Mutating a minibinder against a DUF3343 domain-containing protein

Target, from Bacteroidales (possibly one domain of the protein): MRLTMSREDKLLILFESIHKVMLAERLIVKIYKPYQIIPVPKQYSSECGMCIEIISSDKDEIVAELQRNEINFNIVKRGL

Starting binder, 75 residues: SAEAEIAQFPPEQQAFLRRIMRMYPRYLRENVLPAAEAAAAAAAAAEEEEESLRRLFRRFMRRLFRQLRQENQQQ

Modelled complex:
């Protein structure tokens, strides 16, 4: 049951705009991955106040989908 | 009201905003306020927690509405 893992196995994906967050959400849904949309933690700088939280084991698949669709992003650890 | 504000956006953006309205209050209860509750022990603390959630939620939604309007205008 990988969905019961703790927060330290979570990653945040940062985007340049809310429109990019919306597009990314649609893509993540298409590949059947769990996600959450949350405010960007204050320790990270972002032009957009929202980010997408994902499970770290899904990183490679999600990044590949974002890159295929030419979406700019940064990935950071959720922070402890 | 948040519902009146949401109605001002294009339909696909309304759907997104309504998903945020559903997701964010639950996220706050599960992830943000439990640390604050460790310091509180009374029924009054539970009422303060609910007011804190409402303030955080309202502030977040106002920022989100403003940012999305700005992005829509830059097209």
């Amino acid at each position: 049951m990988r969905l019961t893992m703790s927060r330290e196995d979570k990653l945040l994906i940062l985007f340049e705009s809310i429109h990019k967050v919306m597009l990314a959400e649609r893509l993540i849904v298409k590949i059947y991955k769990p996600y959450q949309i949350i405010p960007v933690p204050k320790q990270y700088s972002s032009e957009c106040g929202m980010c997408i939280e994902i499970i770290s084991s899904d990183k490679d698949e999600i990044v590949a989908e974002l890159q295929r669709n030419e979406i700019n992003f940064n990935i950071v650890k959720r922070g402890l | 009201s948040a519902e009146a504000e949401i109605a001002q956006f294009p339909p696909e953006q309304q759907a997104f905003l309504r998903r945020i309205m559903r997701m964010y209050p639950r996220y706050l209860r599960e992830n943000v306020l439990p640390a604050a509750e460790a310091a509180a022990a009374a029924a009054a603390a539970a009422e303060e927690e609910e007011e804190s959630l409402r303030r955080l939620f309202r502030r977040f939604m106002r920022r989100l509405f403003r940012q999305l309007r700005q992005e829509n205008q830059q097209q």

The site on the target spans a helix (Ile18, His19, Val21, Met22, Glu25), a strand (Gln36 to Pro39), and nearby Gly49 and Met50. The binder meets it with its second and third helices. Every structure and every effect on binding described here is computed, not measured. Each mutant is built from the best design so far, called the parent, and compared with it.

1. The E71K mutant, modelled with the target, seems a far weaker binder. Glu71, on the binder's third helix, lies against target Ser17, Ile18 and His19, hydrogen-bonding to His19 and to the backbone of Ile18 and His19. With lysine, no reliable pose emerges. A carboxylate suits the exposed backbone NH groups at the start of a helix, and a positive amine presumably cannot replace it. The parent stays.

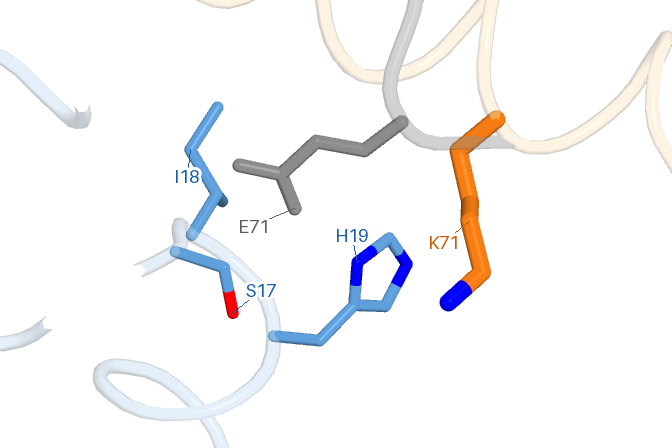
E71K beside target Ser17, Ile18 and His19, with the old side chain gray, the new one orange and target residues blue. Here and below, any dashes link polar atoms that lie close in one sampled model; the description keeps to bonds found in a majority of the models.

2. L64Y with E71M is flagged for a large predicted loss of affinity. In the parent, Leu64 of the third helix packs against target Ile18 and Met50, but the mutant cannot be placed with confidence. Tyrosine may crowd that spot, and methionine lacks glutamate's hydrogen-bonding oxygens. Either could be responsible, and neither is kept.

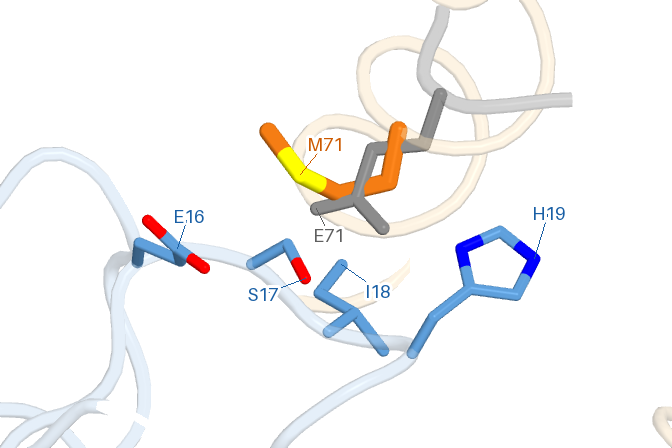
E71M, laid onto the parent's pose, with target Glu16, Ser17, Ile18 and His19.

3. Q13L, R63T and E71A together would seem to leave affinity far lower. Binder Gln13 hydrogen-bonds to target His19 and rests on Met22, while binder Arg63 only grazes Gly49. The mutant has no dependable pose. Removing two polar partners of His19 is a plausible cause, though no mutation is isolated. The parent stands.

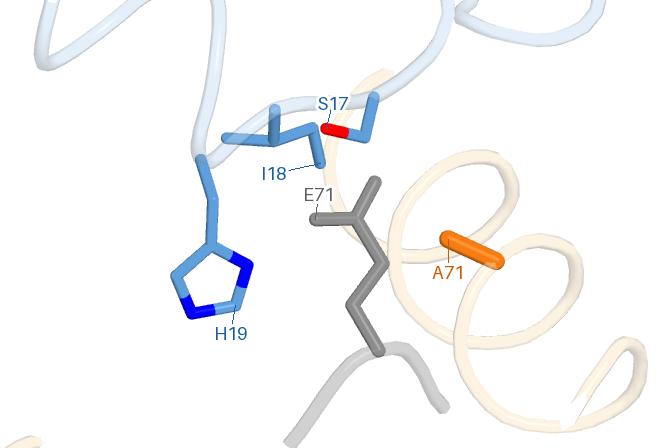
E71A, overlaid on the parent's pose, with target Ser17, Ile18 and His19.

4. F16N, F60L and Q67E against the parent: predicted far worse. Phe16, on the binder's second helix, covers target Ile18, Val21, Met22, Glu25 and Ile37. On the third helix, Phe60 packs against target Pro39 and Met50, and Gln67 touches Ile18 and hydrogen-bonds to the Gly49 backbone. No convincing pose remains, perhaps because two rings are removed from a largely nonpolar surface. All three are dropped.

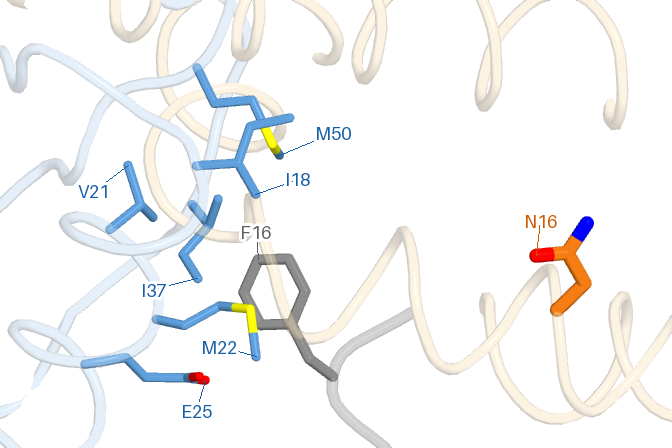
F16N, laid onto the parent's pose, with target Ile18, Val21, Met22, Glu25, Ile37 and Met50.

5. The M23Q mutant is predicted to bind about as well as the parent. Met23, on the binder's second helix, packs against target Tyr35, whereas glutamine only brushes Ile37. The Tyr35 contact apparently contributes little. The parent keeps methionine.

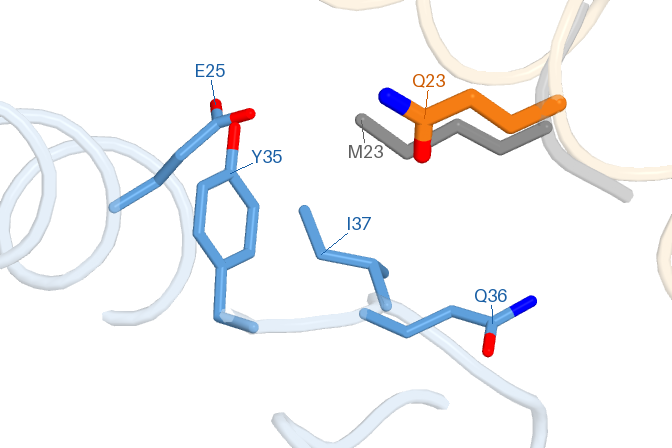
M23Q with target Glu25, Tyr35, Gln36 and Ile37.

6. Modelled with the target, the F16Y, L64F, Q75D mutant seems a weaker binder. Its pose is uncertain. Tyrosine adds a hydroxyl to a ring in mostly nonpolar surroundings, and phenylalanine adds bulk where leucine meets target Ile18 and Met50. Either may cost more than replacing the binder's terminal Gln75, which scarcely reaches His19. None is carried forward.

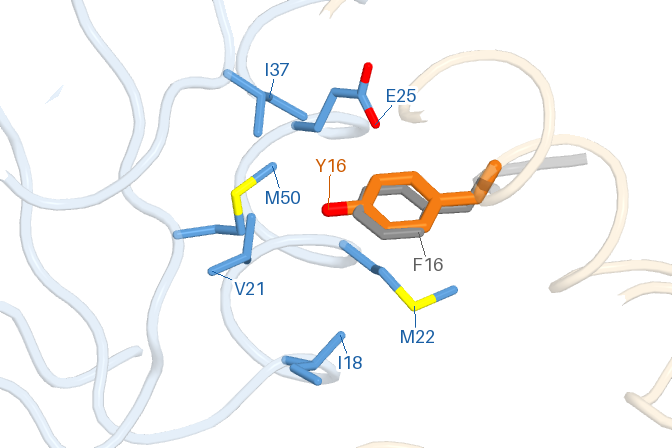
F16Y with target Ile18, Val21, Met22, Glu25, Ile37 and Met50.

7. L64V is flagged for a predicted gain in affinity. Valine keeps leucine's contact with target Met50 but gives up Ile18. Elsewhere, binder Phe16 now reaches Met50 and binder Met23 reaches Ile37. The shorter side chain may let the second helix settle more snugly onto the target. This mutant becomes the parent.

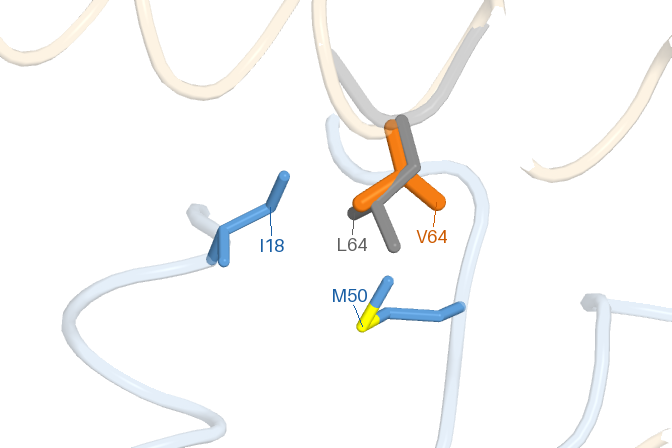
L64V with target Ile18 and Met50.

8. Y27W would seem to lower the computed affinity. Tyr27, on the binder's second helix, packs against target Ile38 and Arg78 and hydrogen-bonds to Arg78. Tryptophan instead meets Gln36, Ile38 and Glu53, hydrogen-bonding to Glu53. Binder Tyr24 and Phe60 both pick up Ile38, while binder Met23 loses Ile37. The new contacts apparently do not repay those lost, though the reason is unclear. Tyrosine stays.

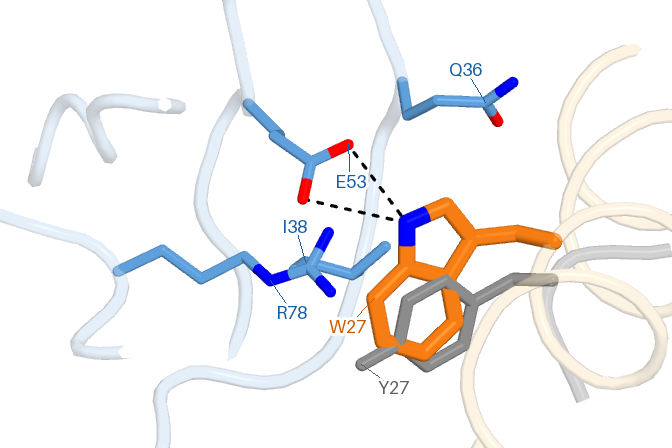
Y27W with target Gln36, Ile38, Glu53 and Arg78.

9. F16N and L68M against the parent: predicted far worse. Binder Phe16 now spans the target's helix, Ile37 and Met50, and binder Leu68 rests on Ile18. The mutant finds no trustworthy pose. Small, polar asparagine probably cannot cover the ring's patch, which fits mutant 4, but L68M may contribute. Both are discarded.

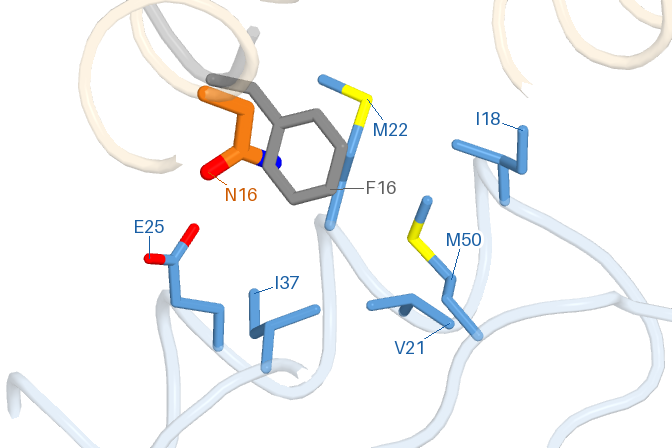
F16N, overlaid on the parent's pose, with target Ile18, Val21, Met22, Glu25, Ile37 and Met50.

10. The Q13N, N31Q, V64I mutant is expected to be the weaker binder of the pair. Binder Asn13 loses glutamine's hydrogen bond to target His19 and hardly reaches Met22. Position 31, already in faint contact with target Arg7 and Arg78, now only skims Arg78. Ile64 keeps Met50 and regains Ile18, much like the original leucine. Shortening residue 13 or enlarging residue 64 could explain the result. The parent is retained.

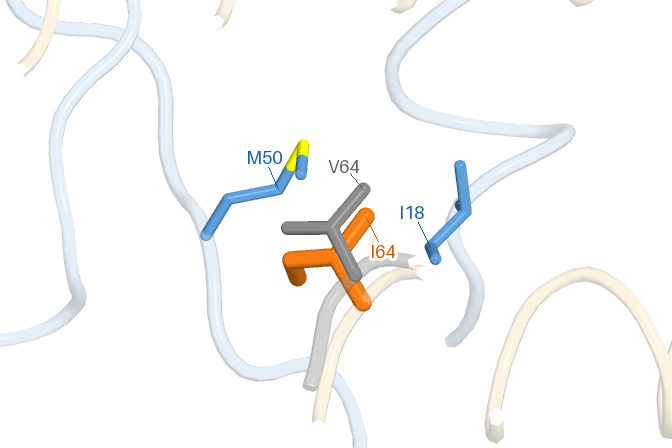
V64I with target Ile18 and Met50.

11. The I20V, Y24I, Y27W mutant, in complex with the target, is modelled as a stronger binder. All three sit on the second helix. Val20 keeps target Ile37 and adds Met50, and Ile24 keeps Pro39 and adds Ile38. Trp27 gives up Arg78 and lies across Gln36, Ile38 and Pro39. Since Y27W alone fares worse, the smaller neighbours may make room for the indole along the strand, or may supply the gain themselves. All three enter the parent.

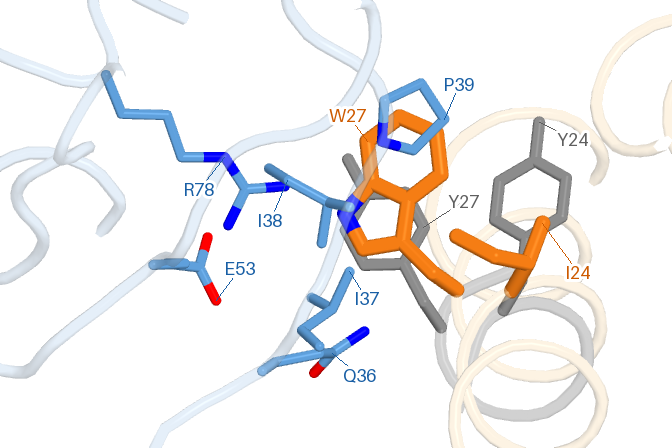
Y27W and Y24I with target Gln36, Ile37, Ile38, Pro39, Glu53 and Arg78.

12. F60W, L68M and E71K are flagged for a large predicted affinity loss. Trp60 keeps target Pro39 and Met50, adds Ile37 and Ile38, and hydrogen-bonds to the Gly49 backbone. Met68 stays on Ile18. Lys71, however, makes no lasting contact, binder Gln13 and Asn72 lose their hydrogen bonds to His19, and binder Val20 loses Met50. Given mutant 1, E71K is the likeliest cause. The set is dropped.

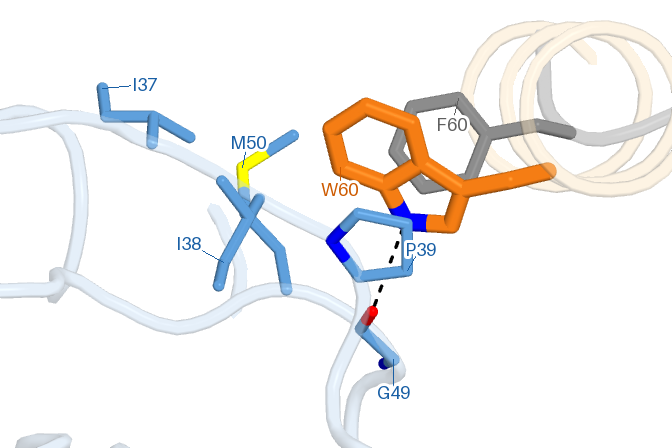
F60W with target Ile37, Ile38, Pro39, Gly49 and Met50.

13. W27Y with E71Y would seem to leave the predicted affinity far lower. The mutant has no settled pose. It removes the indole from the target's strand and the carboxylate from Ile18 and His19. Earlier parents dock with Tyr27, so suspicion falls mainly on position 71. The parent is unchanged.

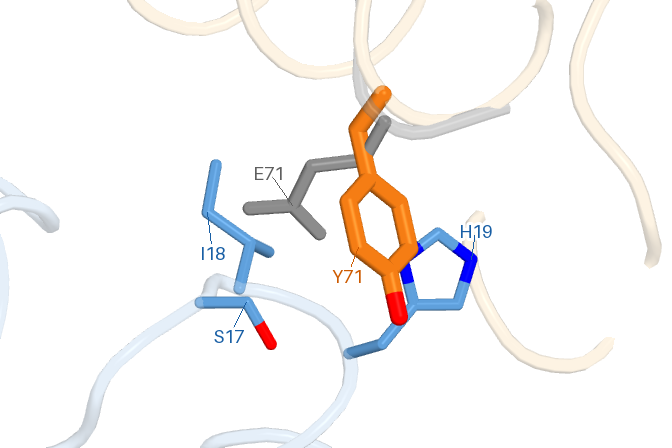
E71Y, laid onto the parent's pose, with target Ser17, Ile18 and His19.

14. E37R and A42G against the parent: predicted far better. Binder positions 37, on the second helix, and 42, in a loop, make no steady target contact before or after. Binder Phe60 gains target Gly49, while Phe16 loses Glu25. Binder Gln13 and Glu71 each lose a hydrogen bond to His19, although Glu71 keeps its bonds to the backbone. These contacts do not explain the gain, which might come from altered charge or loop flexibility in the binder. Both mutations are carried forward.

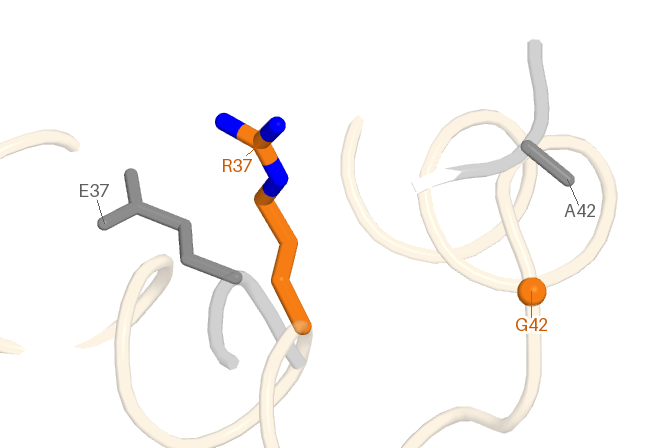
E37R and A42G, with the parent laid onto the new pose and no target residue close enough to draw.

15. The I24A, L68V mutant is predicted to bind far more weakly than the parent. Ala24 loses isoleucine's hold on target Ile38 and Pro39, while Val68 keeps Ile18 and adds Met22. Binder Phe16 loses Met50, Phe60 loses Gly49, and Gln67 loses a hydrogen bond to the Glu47 backbone. Binder Arg26 also comes near the like-charged target Arg2. A gap at position 24 may loosen the interface, though L68V could share the blame. Neither is kept.

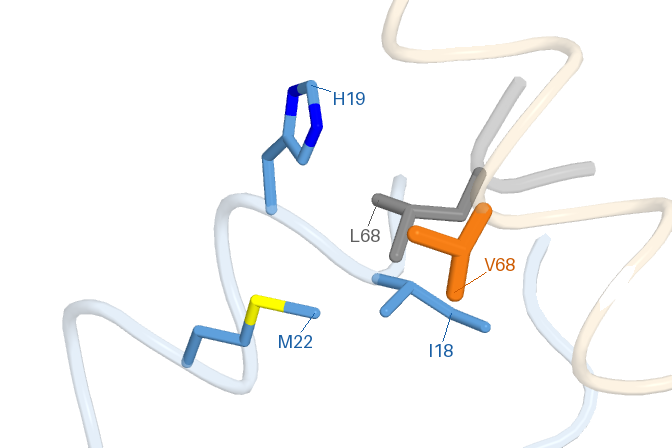
L68V with target Ile18, His19 and Met22.

16. Modelled with the target, the F60N, E71L, N72Y mutant seems a far weaker binder. The pose shifts. Asn60 hydrogen-bonds to the backbone of target Val40 and Gly49 but leaves Met50. Leu71 touches only His19, without glutamate's backbone bonds, and Tyr72 loses asparagine's bond to His19. Binder Phe57 moves onto Pro39 and Met50, Ile24 leaves the strand, and binder Glu30 nears the like-charged target Glu53. The new contacts apparently cannot replace the old anchors. The parent stays.

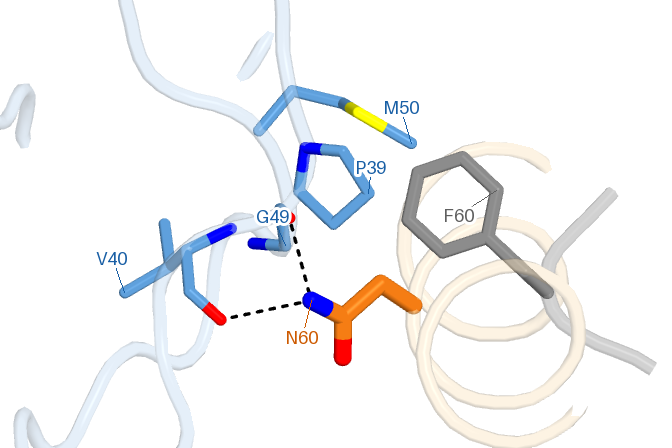
F60N with target Pro39, Val40, Gly49 and Met50.

The best design is mutant 14, which carries I20V, Y24I, Y27W, E37R, A42G and L64V. It has a confidently modelled interface and is predicted to bind far better than the start.

Final binder: SAEAEIAQFPPEQQAFLRRVMRMIPRWLRENVLPAARAAAAGAAAAEEEEESLRRLFRRFMRRVFRQLRQENQQQ

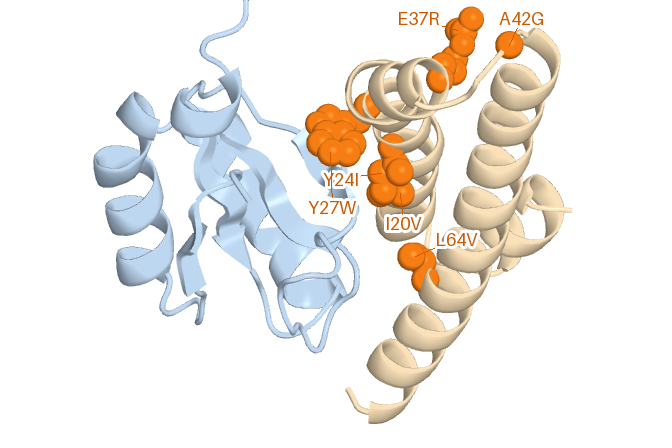
The final complex, with the target pale blue, the binder pale orange and side chains that differ from the start as orange spheres.

The predictions favor a nonpolar core with a polar anchor beside it. The anchor is binder Glu71, bonded to the backbone of target Ile18 and His19, and every mutant replacing it fares far worse. In the final model, binder Asn72 also bonds to His19, and binder Glu12 and Arg19 form salt bridges with target Arg26 and Glu25.

In the core, the predictions favor phenylalanine at binder positions 16 and 60, on either of which substitutions are tested only alongside others. They favor a small valine at 64 against target Met50, and leucine at 68 against Ile18. Along the target's strand, Val20, Ile24 and Trp27 are favored as a set, while position 23 tolerates glutamine. Binder Arg37 and Gly42 are favored as a pair, for reasons the contacts leave open.

The predictions argue against losing the carboxylate at 71, and against Trp27 beside the original Ile20 and Tyr24. Less certainly, they disfavor polar residues at 16 or 60, more bulk at 64, and alanine at 24.